A minibinder against the anti-CBASS protein Acb1

The starting design was an 87-residue minibinder that lay with its third strand paired to a strand of its target and its second helix resting alongside. The target was the anti-CBASS protein Acb1, from an unclassified Caudoviricetes phage. All structures and binding effects described here were computed rather than measured, and they may be mistaken.

Target sequence: MSKFTAALLSEDDCISGHITLCFCDAEKAGKFSTFAGKGVAHIVDVQYWERVDLTVLIVDCKLANERYEYYKSLGYTYDYEFIPHISLGKGDLTKENQHLKGDRIVVGSEYARIY

Starting binder sequence: SLMMKLLELIKYFFPEYTVTKLELVKGDVDNVIVTMVDKEGKETIDIFGKAKDESLRDFYKRVVRKLAIVNGVPLKGLDKITNKKLN

Here is the predicted structure of the unmutated complex.
């Protein structure tokens, strides 16, 4: 069973990663358009998510919210509450990364993948 | 053609994958669709949108770079080779 995901990629030199916009079964993969522009993600928190063993940057990103709503309007689902974030890596890296709070990241060059 | 140059670049930077499909789909937003199969036989389909003010050459350069990022391929030297091939 194939999975569909779409994401905004970081364009930052120091913080690589992506903001996942949707993740669902790939039933509608041929009925969307990717966005080719850029936006700004503001880092509002650094959190350890124990259930998945990931340290994440919680971001405020208007583009991510708009693109999330776009995919949602087409019937693409997201199993959890949509909380825009960028994964830093496995384990609790919060102590090392608190200085990132308040920083801005350029994101864009939206990309979609079917697995 | 420019698409053939893109294919050659993808084969060069991603030799562990087999490209089974590479196409440009025209629409309100033009999209490149790249289908590859890895060594384990797993198929992926990657889809990238072109900006209207972006040249086709610049777009294909971005596709190569983004494929490298998504697949964990080092970026060292990538832009130089890509620019030389597509310019």

In the binder's third strand, Ile45 and Ile47 made backbone hydrogen bonds with target Ile114 and Ala112, while Asp46 formed a salt bridge with target Arg113 and Phe48 leaned on target Tyr111. The second helix presented Lys66, Val70 and Asn71 to the target. Each mutant was built from, and compared with, the best design so far, called the reference.

The first change, Ile47→Met, replaced a third-strand side chain that lay against target Phe32 and Ala112. The mutant ranked about the same as the reference and was not kept. Methionine preserved those contacts and the backbone bond and also reached target Ile114, which suggested that a flexible hydrophobic chain could stand in for a branched one.

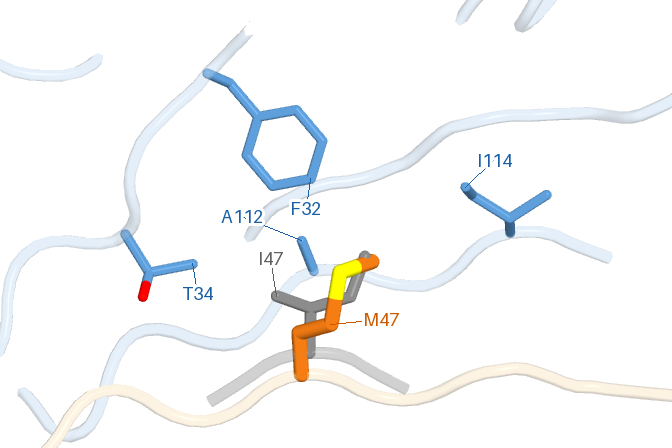
Ile47→Met, with the old side chain in gray, the new one in orange, and target Phe32, Thr34, Ala112 and Ile114 in blue. Throughout, dashed lines are the polar contacts of just the one model drawn; a bond that most other predictions lack is treated as absent in the text.

Asp46→Glu and Ile47→Val together lengthened the acid paired with target Arg113 and shortened the side chain on target Phe32 and Ala112. This mutant was a poorer predicted binder. It could not be placed reliably on the target, so its contacts offered no explanation, though both changes were chemically conservative.

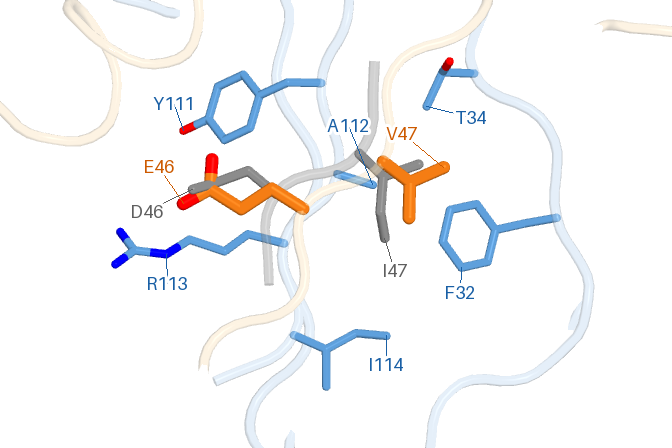
Ile47→Val and Asp46→Glu, with target Phe32, Thr34, Tyr111, Ala112, Arg113 and Ile114.

Val29→Ser altered a binder loop residue touching target Ser33, and the accompanying Ile47→Lys put a charge where isoleucine had met target Phe32 and Ala112. The pair was predicted to diminish binding. No dependable arrangement of the complex emerged. Burying a charge beside nonpolar groups may have been costly, but the loop change could also have contributed.

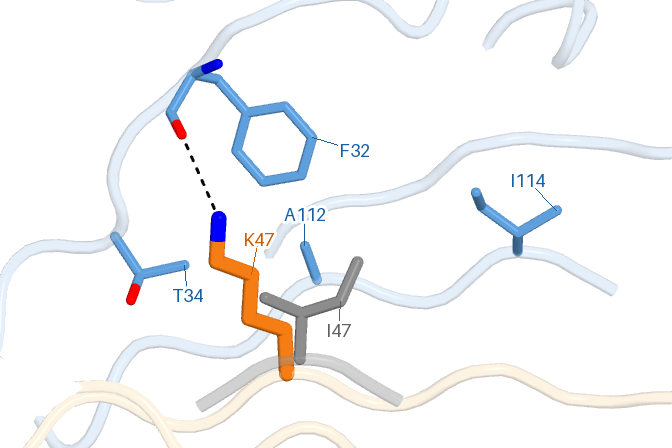
Ile47→Lys beside target Phe32, Thr34, Ala112 and Ile114.

In the second helix, Lys66→His replaced a residue that touched target Leu9 and Ser109 and formed a salt bridge with target Glu11. The mutant ranked better and became the reference. Histidine kept only the contact with Leu9. Its compact ring may have suited that leucine better than a long charged chain did, and exposed salt bridges are often worth little because water competes for both partners.

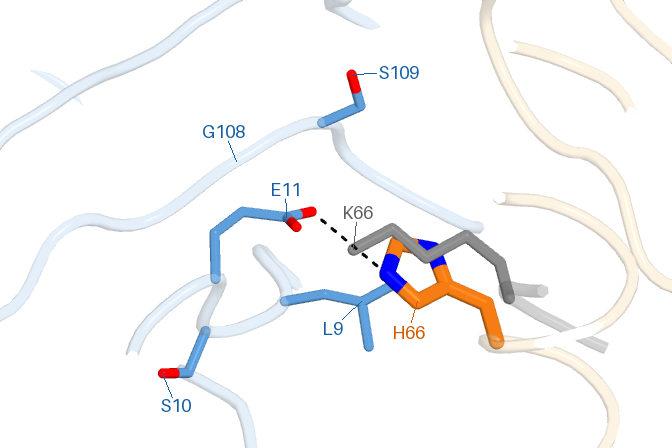
Lys66→His near target Leu9, Ser10, Glu11 and Ser109.

Ala51→Lys changed a residue in the loop after the third strand, where alanine rested on target Ala36. Predicted binding was essentially unchanged, and the reference stayed. Lysine touched target Ala36 and Gly37 and made a salt bridge with target Glu11, whose benefit was perhaps offset by the cost of immobilizing a flexible chain.

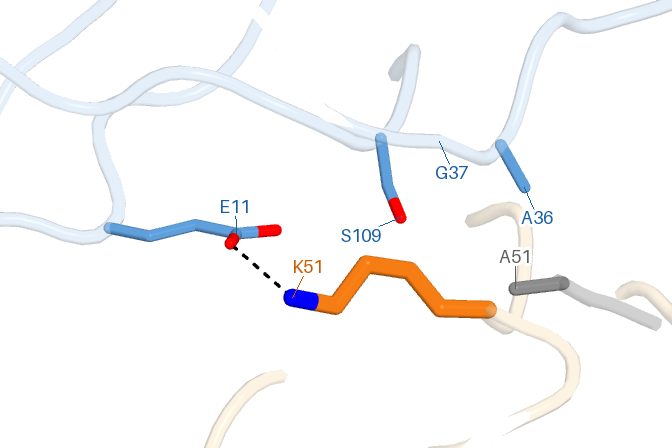
Ala51→Lys with target Glu11, Ala36, Gly37 and Ser109.

The next mutant combined Asp46→Ile, at the strand position paired with target Arg113, with Arg62→Ala, at a helix position hydrogen-bonded to target Ser109. It ranked far worse, and its position on the target was uncertain. Neither new side chain could make the polar interaction of the old one. Leaving Arg113 without its countercharge was a plausible cause, although the two changes were not tested separately.

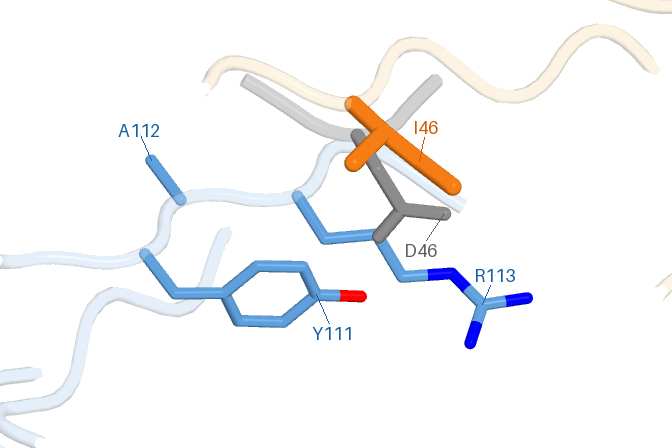
Asp46→Ile beside target Tyr111, Ala112 and Arg113.

Gly49→Met added a side chain at the end of the third strand, where glycine only grazed target Thr34, Ala36, Ser109 and Glu110. The result was a poorer predicted binder. Methionine pressed against Thr34, and binder Asn31 lost its hydrogen bond to that threonine, suggesting that the added bulk disturbed an existing interaction.

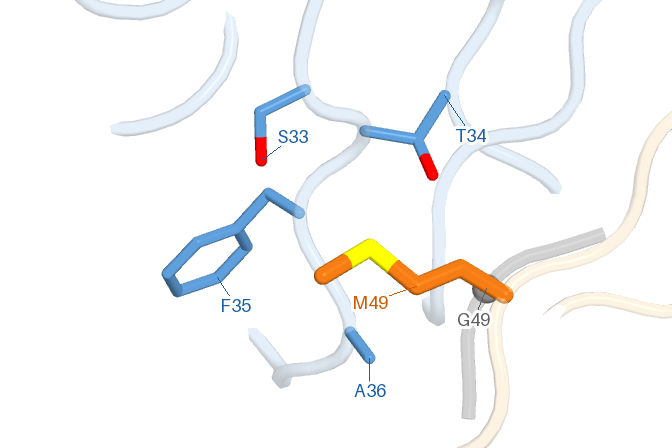
Gly49→Met with target Ser33, Thr34, Phe35 and Ala36.

Toward the other end of that strand, Glu43→Gln removed the charge from a residue in slight contact with target Ile114 and Tyr115. The mutant ranked level with the reference and was set aside. Glutamine touched the same residues just as lightly, so the charge apparently mattered little.

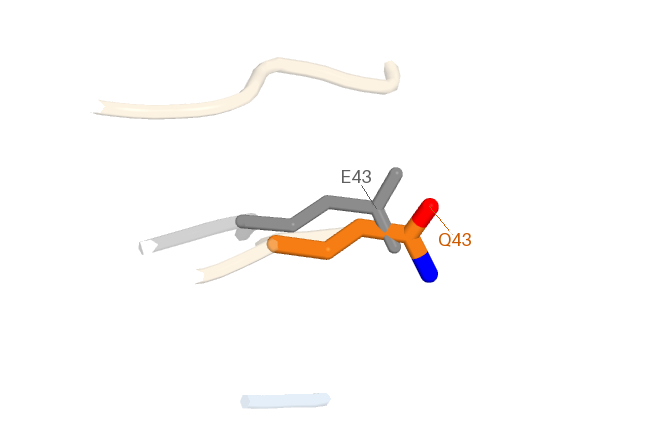
Glu43→Gln, with no target residue near enough to be drawn.

Ile45→Met and Gly49→Tyr changed the strand residue whose backbone bonded to target Ile114 and the glycine lying close to target Thr34 and Ala36. Together they were predicted to diminish binding greatly. The mutant had no trustworthy placement. Crowding by tyrosine would have been consistent with the result for methionine at position 49, but a role for position 45 could not be excluded.

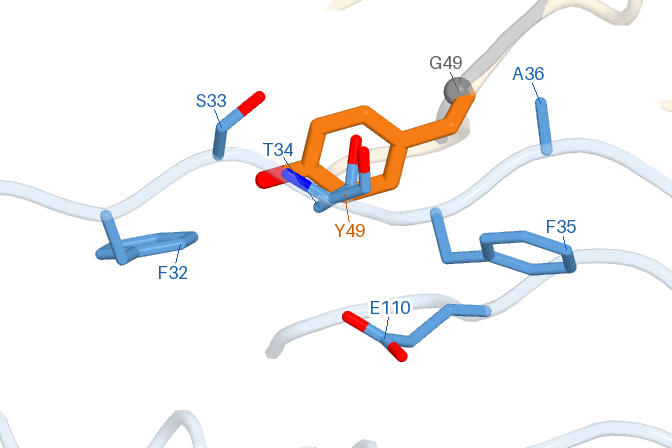
Gly49→Tyr, laid onto the earlier design's pose, with target Phe32 through Ala36 and Glu110.

Ile47→Lys was then paired with Lys50→Arg. In the reference, Ile47 lay against target Ala112, and the loop residue Lys50 brushed target Ala36. This mutant ranked worse. Lys47 kept the backbone bond to Ala112 but rested on target Phe32 and Thr34, Arg50 remained marginal, and binder Gly49 gained a backbone bond to target Glu110. Both mutants carrying Lys47 had fared poorly, which pointed to an unfavorable charge there without isolating it.

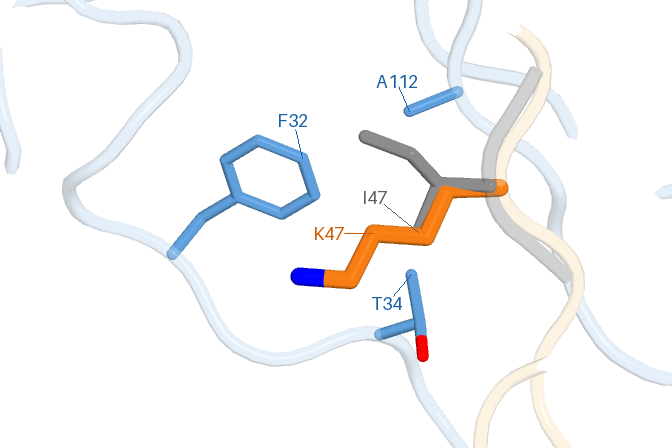
Ile47→Lys near target Phe32, Thr34 and Ala112.

Thr44→Gln lengthened a strand residue that, in the reference, only skimmed target Ile114 and Tyr115. The change made little difference to predicted binding and was not carried forward. Glutamine also came near target Arg113, but all its contacts were slight, presumably too slight to matter.

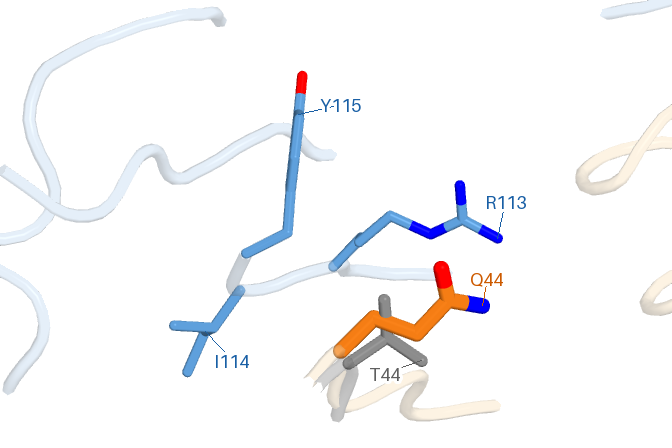
Thr44→Gln with target Arg113, Ile114 and Tyr115.

Ala51→Val placed a branched side chain at the loop position touching target Ala36. The mutant was neither a better nor a poorer predicted binder, and alanine stayed. Valine met target Gly37 instead, binder Val29 settled on Ala36, and binder Gly49 made a backbone bond to target Glu110. The loop seemed able to accept different side chains without profiting from them.

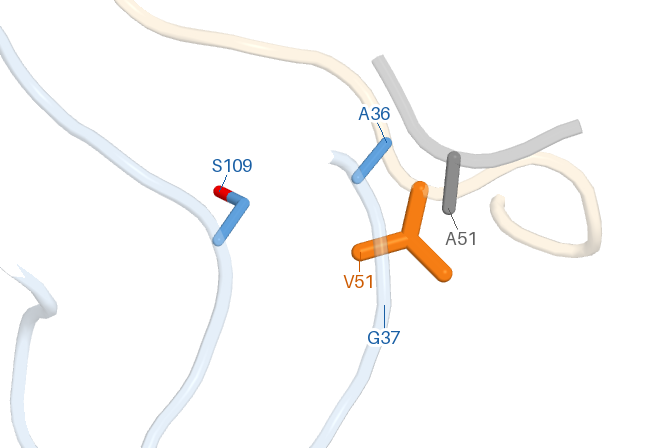
Ala51→Val beside target Ala36, Gly37 and Ser109.

Ile45→Trp introduced a large aromatic group at the strand position hydrogen-bonded to the backbone of target Ile114. It was predicted to diminish binding. The backbone bond survived, so the contacts did not explain the loss. Isoleucine, whose branched shape favors strands, may have supported the local structure better.

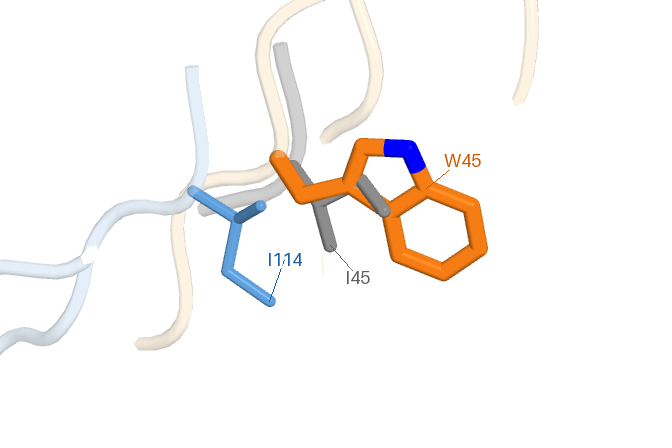
Ile45→Trp next to target Ile114.

Ile45→Phe put a smaller ring at the same site opposite target Ile114, while Ala51→Gly removed the loop methyl group resting on target Ala36. The mutant ranked worse. Phenylalanine kept the backbone bond and lay against Ile114, whereas glycine scarcely reached Ala36. Taken with the tryptophan result, this hinted that rings were ill suited to position 45, though a looser loop might also have cost something.

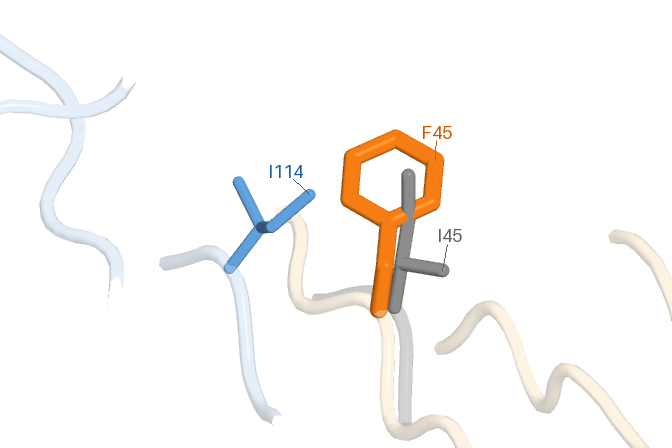
Ile45→Phe next to target Ile114.

In the second helix, Arg62→Val and Asn71→Pro replaced residues hydrogen-bonded to target Ser109 and Arg113, respectively. A poorer predicted binder resulted. Valine touched target Leu9 and Ser109, but proline made no lasting contact. Target Tyr111 lost binder Val70 and gained His66, while binder Val29 and Leu75 met target Ala36 and Ser16. The missing hydrogen bonds, or proline's tendency to distort helices, may have outweighed the new packing.

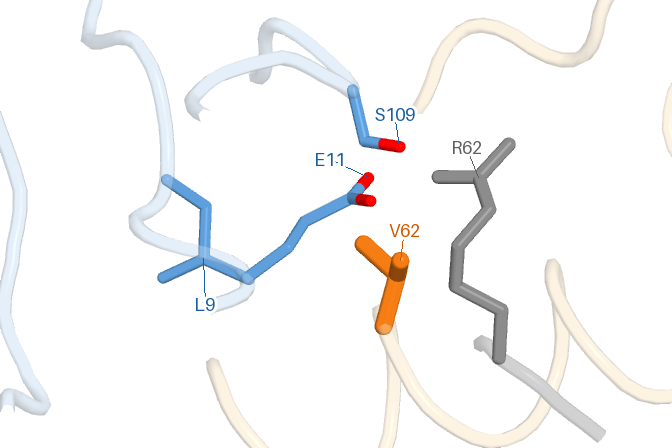
Arg62→Val with target Leu9, Glu11 and Ser109.

Gly49→Ala added a methyl group where the strand passed lightly by target Thr34, Ala36, Ser109 and Glu110, and Asn71→Tyr replaced the helix residue hydrogen-bonded to target Arg113. The pair was predicted to boost binding, and both changes joined His66 in the reference. Ala49 made a backbone bond with Glu110, while Tyr71 only grazed Arg113. Binder Asn31 now packed against Thr34, and binder Asp46 gained packing and a hydrogen bond with target Tyr111. Alanine may have steadied the strand without the crowding of larger residues. However, neither change was tested alone, and the Glu110 bond had appeared before in mutants that ranked no better.

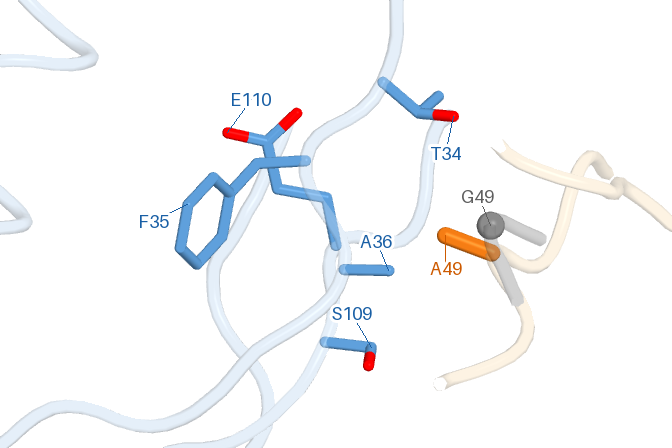
Gly49→Ala with target Thr34, Phe35, Ala36, Ser109 and Glu110.

Arg62→Lys exchanged one positive side chain for another at a helix position that now made only faint contact with target Ser109. The mutant was a better predicted binder and became the reference. Lysine formed a salt bridge with target Glu11, and binder Tyr71 settled against target Arg113. Since the charge was unchanged, the gain probably came from geometry. Bridges to Glu11 from positions 51 and 66 had shown no such advantage.

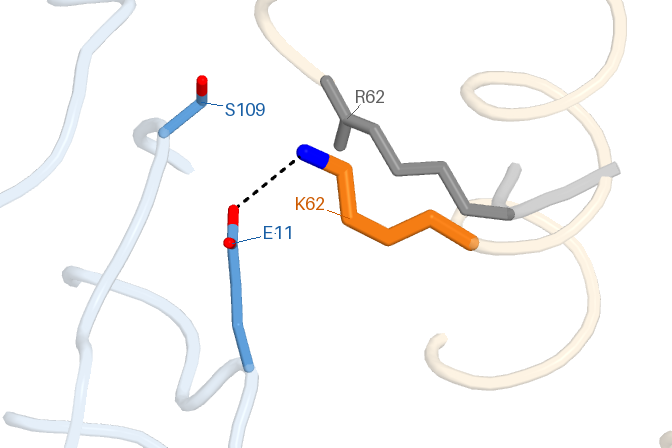
Arg62→Lys near target Glu11 and Ser109.

Glu43→Met changed the strand residue skirting target Ile114 and Tyr115, and Val70→Asp put an acid where the helix leaned on target Tyr111 and Arg113. The mutant ranked about the same, so the reference stood. Met43 remained peripheral, while Asp70 kept valine's contacts and hydrogen-bonded to Tyr111. Binder Asp46 lost its own bond to that tyrosine and Ile47 lost its packing on target Ala112, so gains and losses may have cancelled.

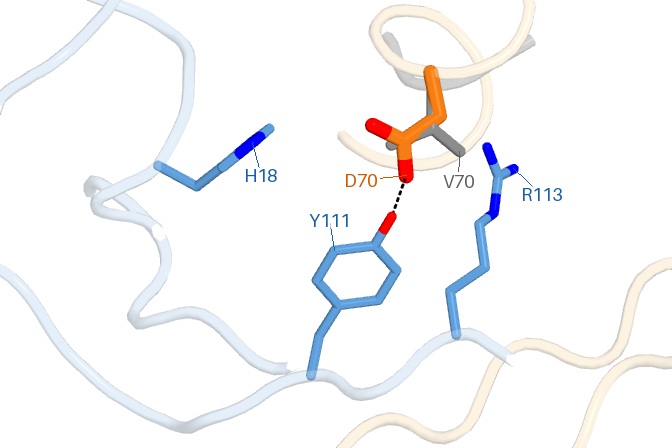
Val70→Asp with target His18, Tyr111 and Arg113.

The best design overall carried Gly49→Ala, Arg62→Lys, Lys66→His and Asn71→Tyr. It ranked far better than the starting design, and its interface was predicted with confidence.

Final binder sequence: SLMMKLLELIKYFFPEYTVTKLELVKGDVDNVIVTMVDKEGKETIDIFAKAKDESLRDFYKKVVRHLAIVYGVPLKGLDKITNKKLN

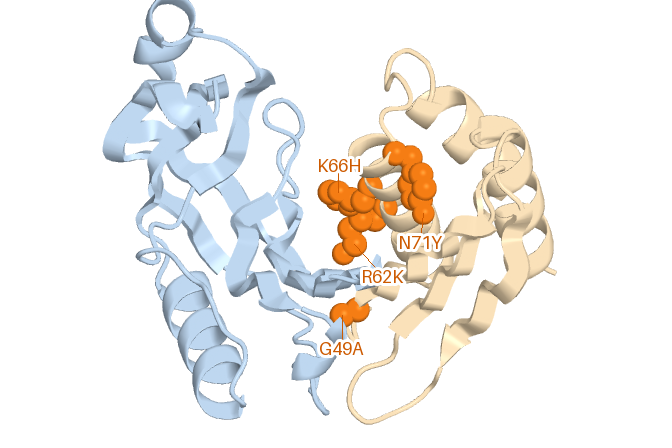
The whole final complex, with the target in pale blue, the binder in pale orange, and the side chains that differ from the start as orange spheres.

The predictions favored a binder that paired its strand with the target's, through backbone bonds from positions 45, 47 and 49 to target Ile114, Ala112 and Glu110. Along that strand they favored isoleucine at 45, isoleucine or methionine at 47, and a small residue such as alanine at 49, leaving room for binder Asn31 to reach target Thr34. Between these positions, Asp46 engaged target Arg113 and Tyr111, and Phe48, which was never varied, covered target Leu9 and Tyr111. On the helix, the preferred set was Lys62 facing target Glu11, His66 on target Leu9, Val70 against target Tyr111 and Arg113, and Tyr71, which in the final model packed against and hydrogen-bonded to Arg113.

Binder positions 43, 44 and 51 tolerated several replacements without predicted gain. The predictions argued most directly against bulk at 49 and a large aromatic ring at 45. On the weaker evidence of paired changes, they also disfavored lysine at 47, replacement of Asp46, and proline at 71.